Engineer: The binder covers an exposed strand, a neighbouring helix and nearby loops on a bacterial Ohr subfamily peroxiredoxin.

The target is: MSNCRRRALQAGSSGLGTNPEQLFAAGWSACFLGAIGRAAAERQLRVPADAAINAEIDLVLNDDGYVLQARLNAKLPGIEANLARSLVERAHQLCPYSKATRGNIAVELNIV

The starting 71-residue minibinder is: GYERHVRATAYRDEDGNLIIESISREEDDGRVRYRYLYIRIDRDGNMYVAVLYYDDDDDDWVLEERYYRNN

Predicted starting complex, target first:
């Protein structure tokens, strides 16, 4: 556990910390994974044990200033493609992060 | 210009822990920096967080911060 080098950390200097987009992506990926579980439960299905949600968040500059873009990539091993799509679309309705961002940023939903 | 691209993956490991791993690539006028965030939440709600950055001089990831919380 403590094999990493120890350094003094200072705000606004060489210490980088995490960033807001990492925290946003972490929250959304975890939230969406839970929402997949709830969507599956509505159909009396179980989520595959090796399911995973990858959230990609871009902070980019356009004419309106800095904005976010999102891609949510779902890995649902053993789930038939049409069913997987239905679960992901339902999860996007259930997930609070998806609700909070709807209509404000572009969000792409992918099955991987 | 300035841009930031982040990827985070959430999954459960074989012990049932929630794992969230994130890498961030930040580009500021041609300079690129990488950050890594690791979160593990076990079934009892205990949480471990590690924040690392990539140090070009050491050619390795450097632990910047960690946090541990018993539930």
């Amino acid at each position: 556990m403590s094999n990493c080098r120890r350094r003094a950390l200072q705000a606004g200097s060489s210490g980088l910390g995490t960033n807001p987009e990492q925290l946003f992506a972490a929250g959304w990926s975890a939230c969406f994974l839970g929402a997949i579980g709830r969507a599956a439960a509505e159909r009396q299905l179980r989520v595959p044990a090796d399911a995973a949600i990858n959230a990609e968040i871009d902070l980019v500059l356009n004419d309106d200033g800095y904005v976010l873009q999102a891609r949510l990539n779902a890995k649902l091993p053993g789930i038939e493609a049409n069913l997987a799509r239905s679960l992901v679309e339902r999860a996007h309705q259930l997930c609070p992060y998806s609700k909070a961002t709807r209509g404000n940023i572009a969000v792409e939903l992918n099955i991987v | 210009g300035y841009e930031r691209h982040v990827r985070a993956t959430a999954y459960r490991d074989e012990d049932g822990n929630l794992i969230i791993e994130s890498i961030s690539r930040e580009e500021d006028d041609g300079r690129v920096r990488y950050r890594y965030l690791y979160i593990r939440i076990d079934r009892d709600g205990n949480m471990y967080v590690a924040v690392l950055y990539y140090d070009d001089d050491d050619d390795d990831w450097v632990l910047e911060e960690r946090y541990y919380r018993n539930n």

How do they meet?

Analyst: The binder's first strand pairs with the target's backbone from I53 to L59, while its sheet lies over the target helix from E21 to A30. All structures and binding outcomes here are computed predictions, not measurements.

Engineer: Each round makes one substitution in the parent, the best binder so far. Does L63F enhance binding?

Analyst: Yes, predicted binding is enhanced, and this becomes the parent. On the fifth strand, L63 only grazes target R5. F63 packs against target R6 and makes backbone hydrogen bonds with target R5 and R7. The flat ring may steady that pairing by lying along the arginine.

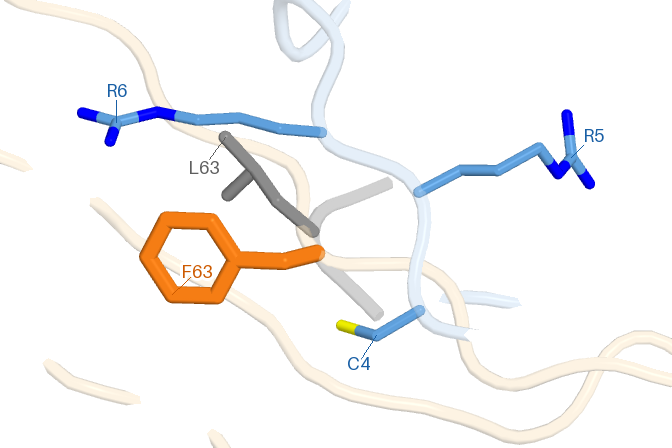
L63F beside target C4, R5 and R6, with the old side chain gray, the new one orange and target residues blue. Dashes in these pictures mark polar contacts in a single prediction; a bond that most other predictions lack is treated as absent in the text.

Engineer: Rate Y53V: helps, hurts, or neutral?

Analyst: It hurts predicted binding. Fourth-strand Y53 hydrogen-bonds to target R7 and rests on target L16 and G17. Valine keeps only the G17 contact, probably because it lacks the reach and the hydroxyl. Binder F63 also loses its backbone bond to target R7.

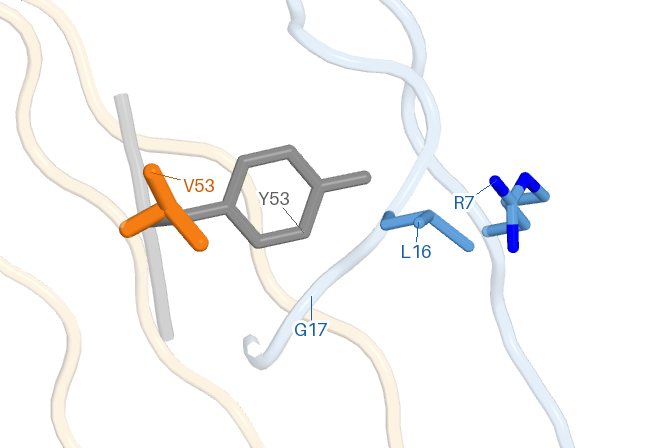
Y53V with target R7, L16 and G17.

Engineer: Briefly, A10K and binding?

Analyst: It greatly impairs predicted binding. First-strand A10 sits against target S29 and A30 and pairs with the backbone of target I53. The lysine variant cannot be placed reliably, so the cause is uncertain, but a long, charged chain probably cannot fit where a methyl does.

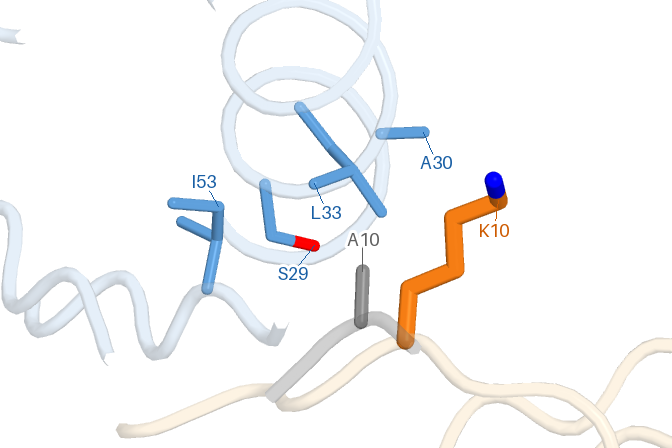
A10K with target S29, A30, L33 and I53.

Engineer: Is the R66M variant a stronger binder than the parent, or a weaker one?

Analyst: Neither; it is predicted to bind equivalently. Both side chains lean on target L9 from the fifth strand, suggesting that this contact needs no charge. A tie leaves the parent in place.

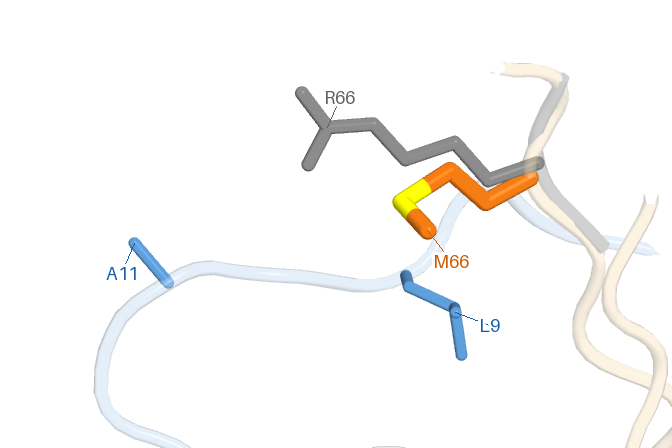
R66M with target L9 and A11.

Engineer: Is binding lower or higher after D58N?

Analyst: Neither; computed binding is essentially the same. In a binder loop, D58 forms a salt bridge with target R5, which asparagine merely brushes. That charge pair apparently adds little.

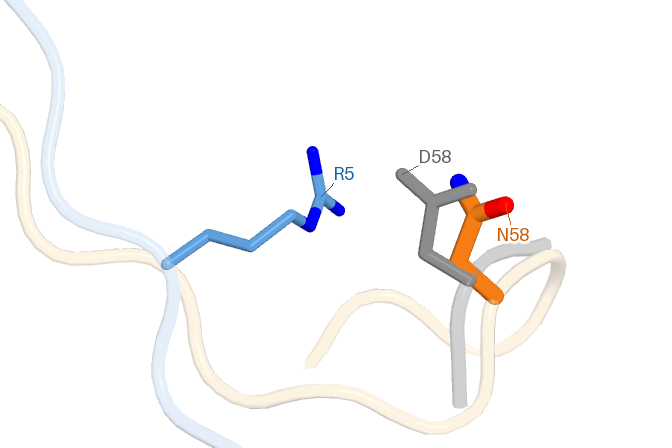
D58N with target R5.

Engineer: What's the verdict on E3D?

Analyst: Indifferent: no real change is predicted. This first-strand position hardly reaches target L59 with either acid, so shortening it seems to give up nothing.

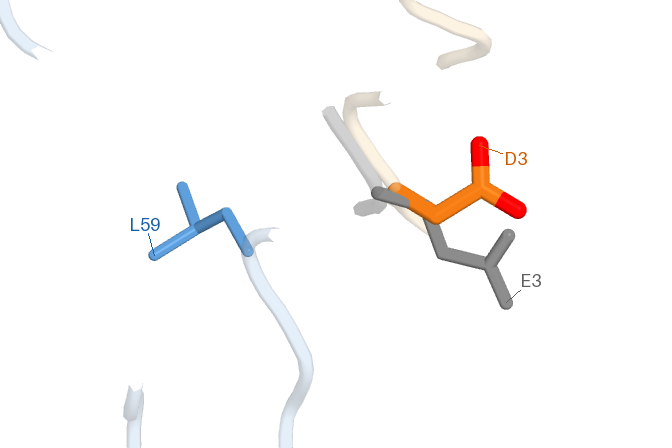
E3D with target L59.

Engineer: Is binding enhanced by F63W?

Analyst: No, modelled binding is essentially unaltered. Tryptophan keeps the packing against target R6 and the backbone bonds to target R5 and R7. One ring appears to be enough, and F63 stays.

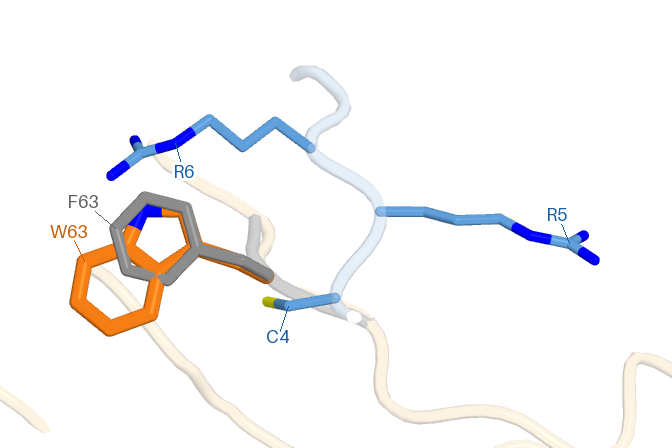
F63W with target C4, R5 and R6.

Engineer: Does L52I help, hurt, or leave things level?

Analyst: It is predicted to be neutral. On the fourth strand, a glancing contact with target C4 gives way to packing against target M1. The two similarly sized hydrophobic side chains seem interchangeable here.

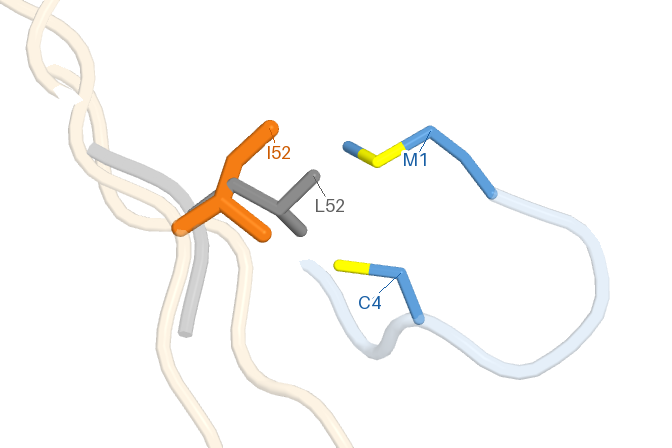
L52I with target M1 and C4.

Engineer: In brief, what does L18K do to binding?

Analyst: It impairs predicted binding. Second-strand L18 lightly touches target A30 and L33, whereas lysine finds no lasting contact. A charge may be unwelcome beside that nonpolar patch, though such faint contacts explain the loss only partly.

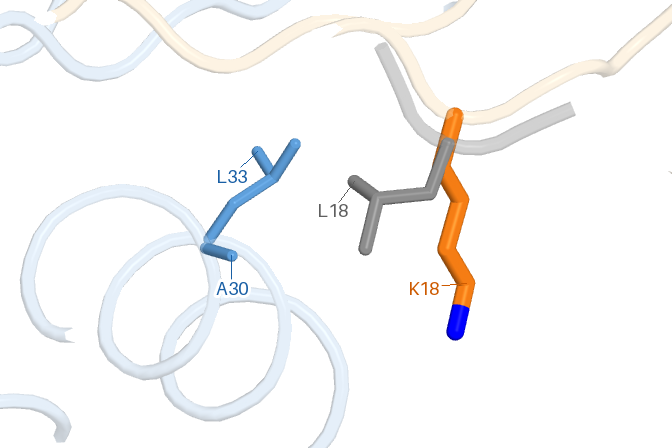
L18K with target A30 and L33.

Engineer: Does A8Q make a stronger or a weaker binder than the parent?

Analyst: A far weaker one, by prediction. First-strand A8 nestles against target A25, with backbone hydrogen bonds to target N54 and A55. With glutamine, no trustworthy arrangement of the complex emerges. The likely trouble is too little room beside the helix.

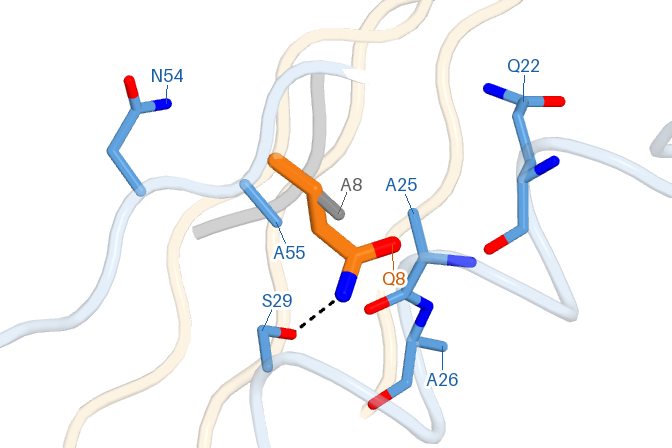
A8Q with target A25, A26, S29, N54 and A55.

Engineer: After R4V, is binding lower or higher?

Analyst: Predicted binding is higher, and R4V joins L63F in the parent. First-strand R4 contacts target N19, E21 and L59, forming a salt bridge with E21. Valine gives up that bridge and the N19 contact, but keeps the other packing and the backbone bond to L59.

Meanwhile, binder Y2 gains contact with target L59, binder V6 reaches target A25, and binder E26 hydrogen-bonds to target N19. Compact, strand-favoring valine may let its neighbours settle closer.

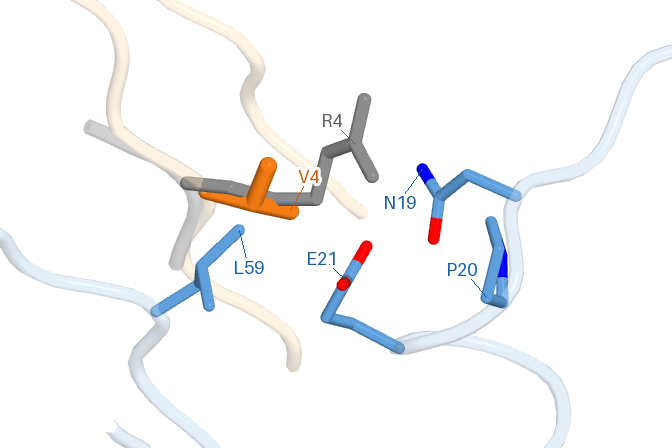
R4V with target N19, P20, E21 and L59.

Engineer: What's the binding verdict on E65D?

Analyst: Unfavorable: weaker binding is expected. Fifth-strand E65 has no persistent target contact, and aspartate only skims target R7. Elsewhere, binder S22 loses packing and a hydrogen bond with target Q22, and binder Y53 loses its packing against target G17. The effect looks indirect; the local contacts do not explain it.

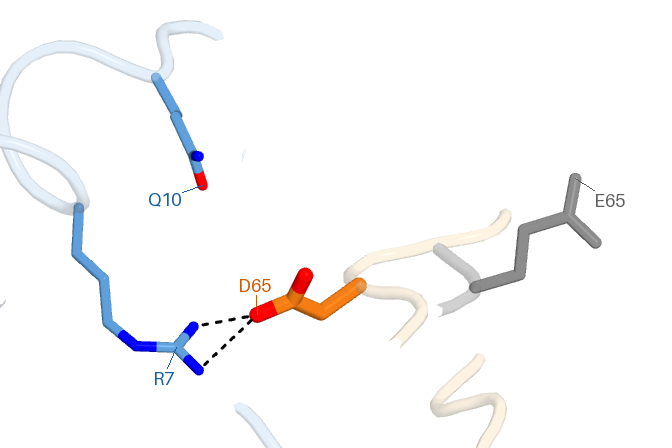
E65D with target R7 and Q10, the old binder laid onto the new pose.

Engineer: Does D60E enhance binding?

Analyst: No, it is essentially unaltered in the prediction. Fifth-strand D60 has no stable target partner, while the longer glutamate reaches target N3 and forms a salt bridge with target R5. As with D58N, a charge pair with that arginine seems to count for little.

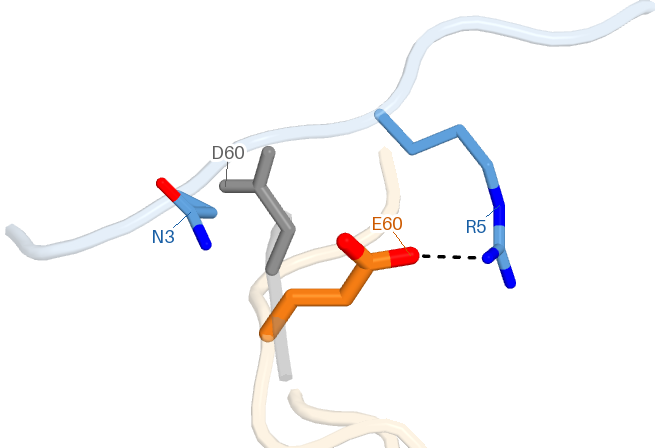
D60E with target N3 and R5.

Engineer: How does A8K rate: helpful, harmful, or neutral?

Analyst: Very harmful to predicted binding. Alanine fits against target A25, but the lysine variant has no dependable placement from which to read contacts. Since uncharged glutamine also fares badly, size is the likelier shared cause.

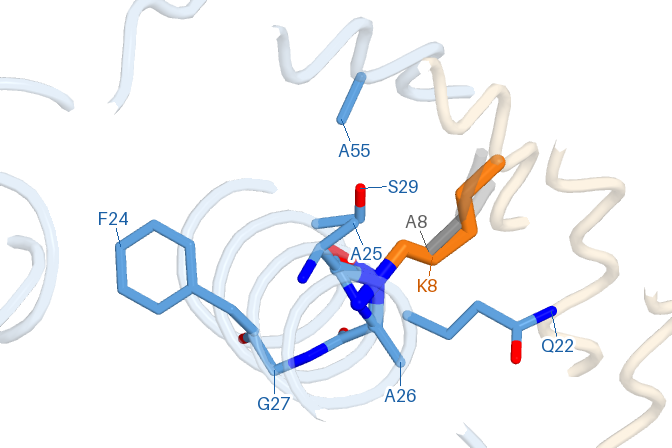
A8K with target Q22, A25, A26, S29 and A55.

Engineer: Briefly, A8S and binding?

Analyst: No effect is predicted. Serine keeps the packing against target A25 and the backbone pairing with target A55. It loses the bond to target N54 but hydrogen-bonds to target S29 and the backbone of target A26. The site apparently accepts polarity if the side chain is small.

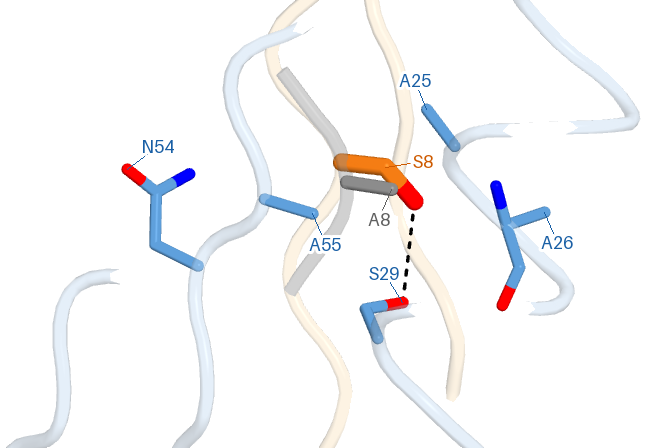
A8S with target A25, A26, S29, N54 and A55.

Engineer: Which describes Y11F, stronger than the parent or weaker?

Analyst: Neither; modelled binding is equivalent. Either ring rests on target A52 from the first strand, so the hydroxyl looks dispensable.

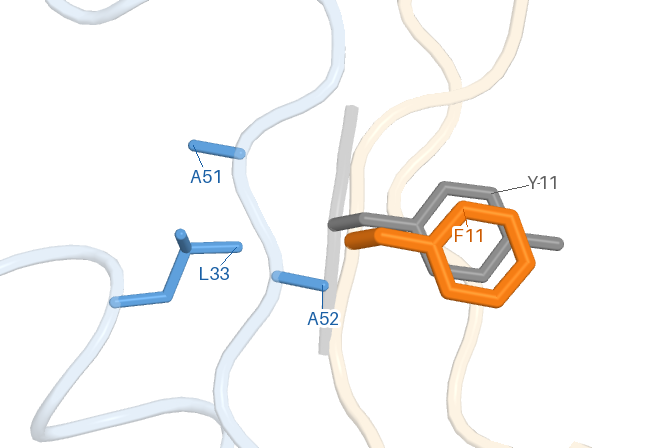
Y11F with target L33, A51 and A52.

Engineer: Which design comes out best overall?

Analyst: The one carrying L63F and R4V. It is predicted to bind far better than the start, and its interface is modelled with confidence.

Its sequence is: GYEVHVRATAYRDEDGNLIIESISREEDDGRVRYRYLYIRIDRDGNMYVAVLYYDDDDDDWVFEERYYRNN

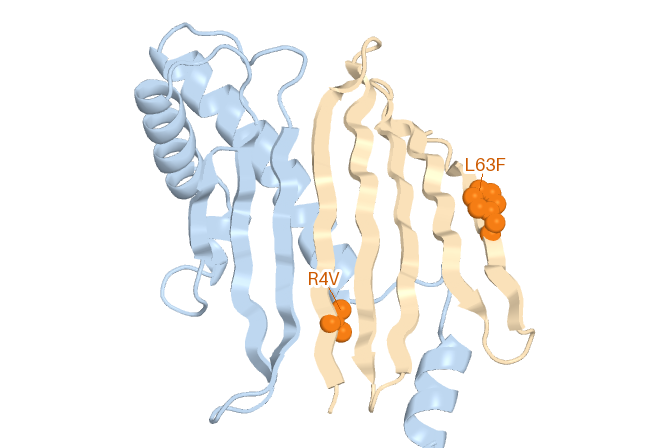
The final complex, with the target pale blue, the binder pale orange and the side chains changed by R4V and L63F as orange spheres.

Engineer: What does this target want from a binder?

Analyst: The predictions favor a first strand that pairs backbone to backbone, with binder V4, V6, A8 and A10 opposite target L59, I57, A55 and I53. Their side chains face the helix and do best when compact: valine over arginine at 4, alanine or serine at 8, and alanine over lysine at 10. Alongside, hydrophobic binder I20 covers target A26 and A30, while polar binder S22, S24 and E26 supply hydrogen bonds around target Q22 and N19.

They also favor leucine at binder position 18, tyrosine at 53 and an aromatic ring at 63. The ring's contacts with the target's N-terminal stretch are not among those of the final interface, so its role is less certain.

The changes to avoid, by these predictions, are long side chains at binder positions 8 and 10, lysine at 18, valine at 53 and aspartate at 65. Salt bridges to target R5 or E21 appear to matter less than a close fit of strand against helix.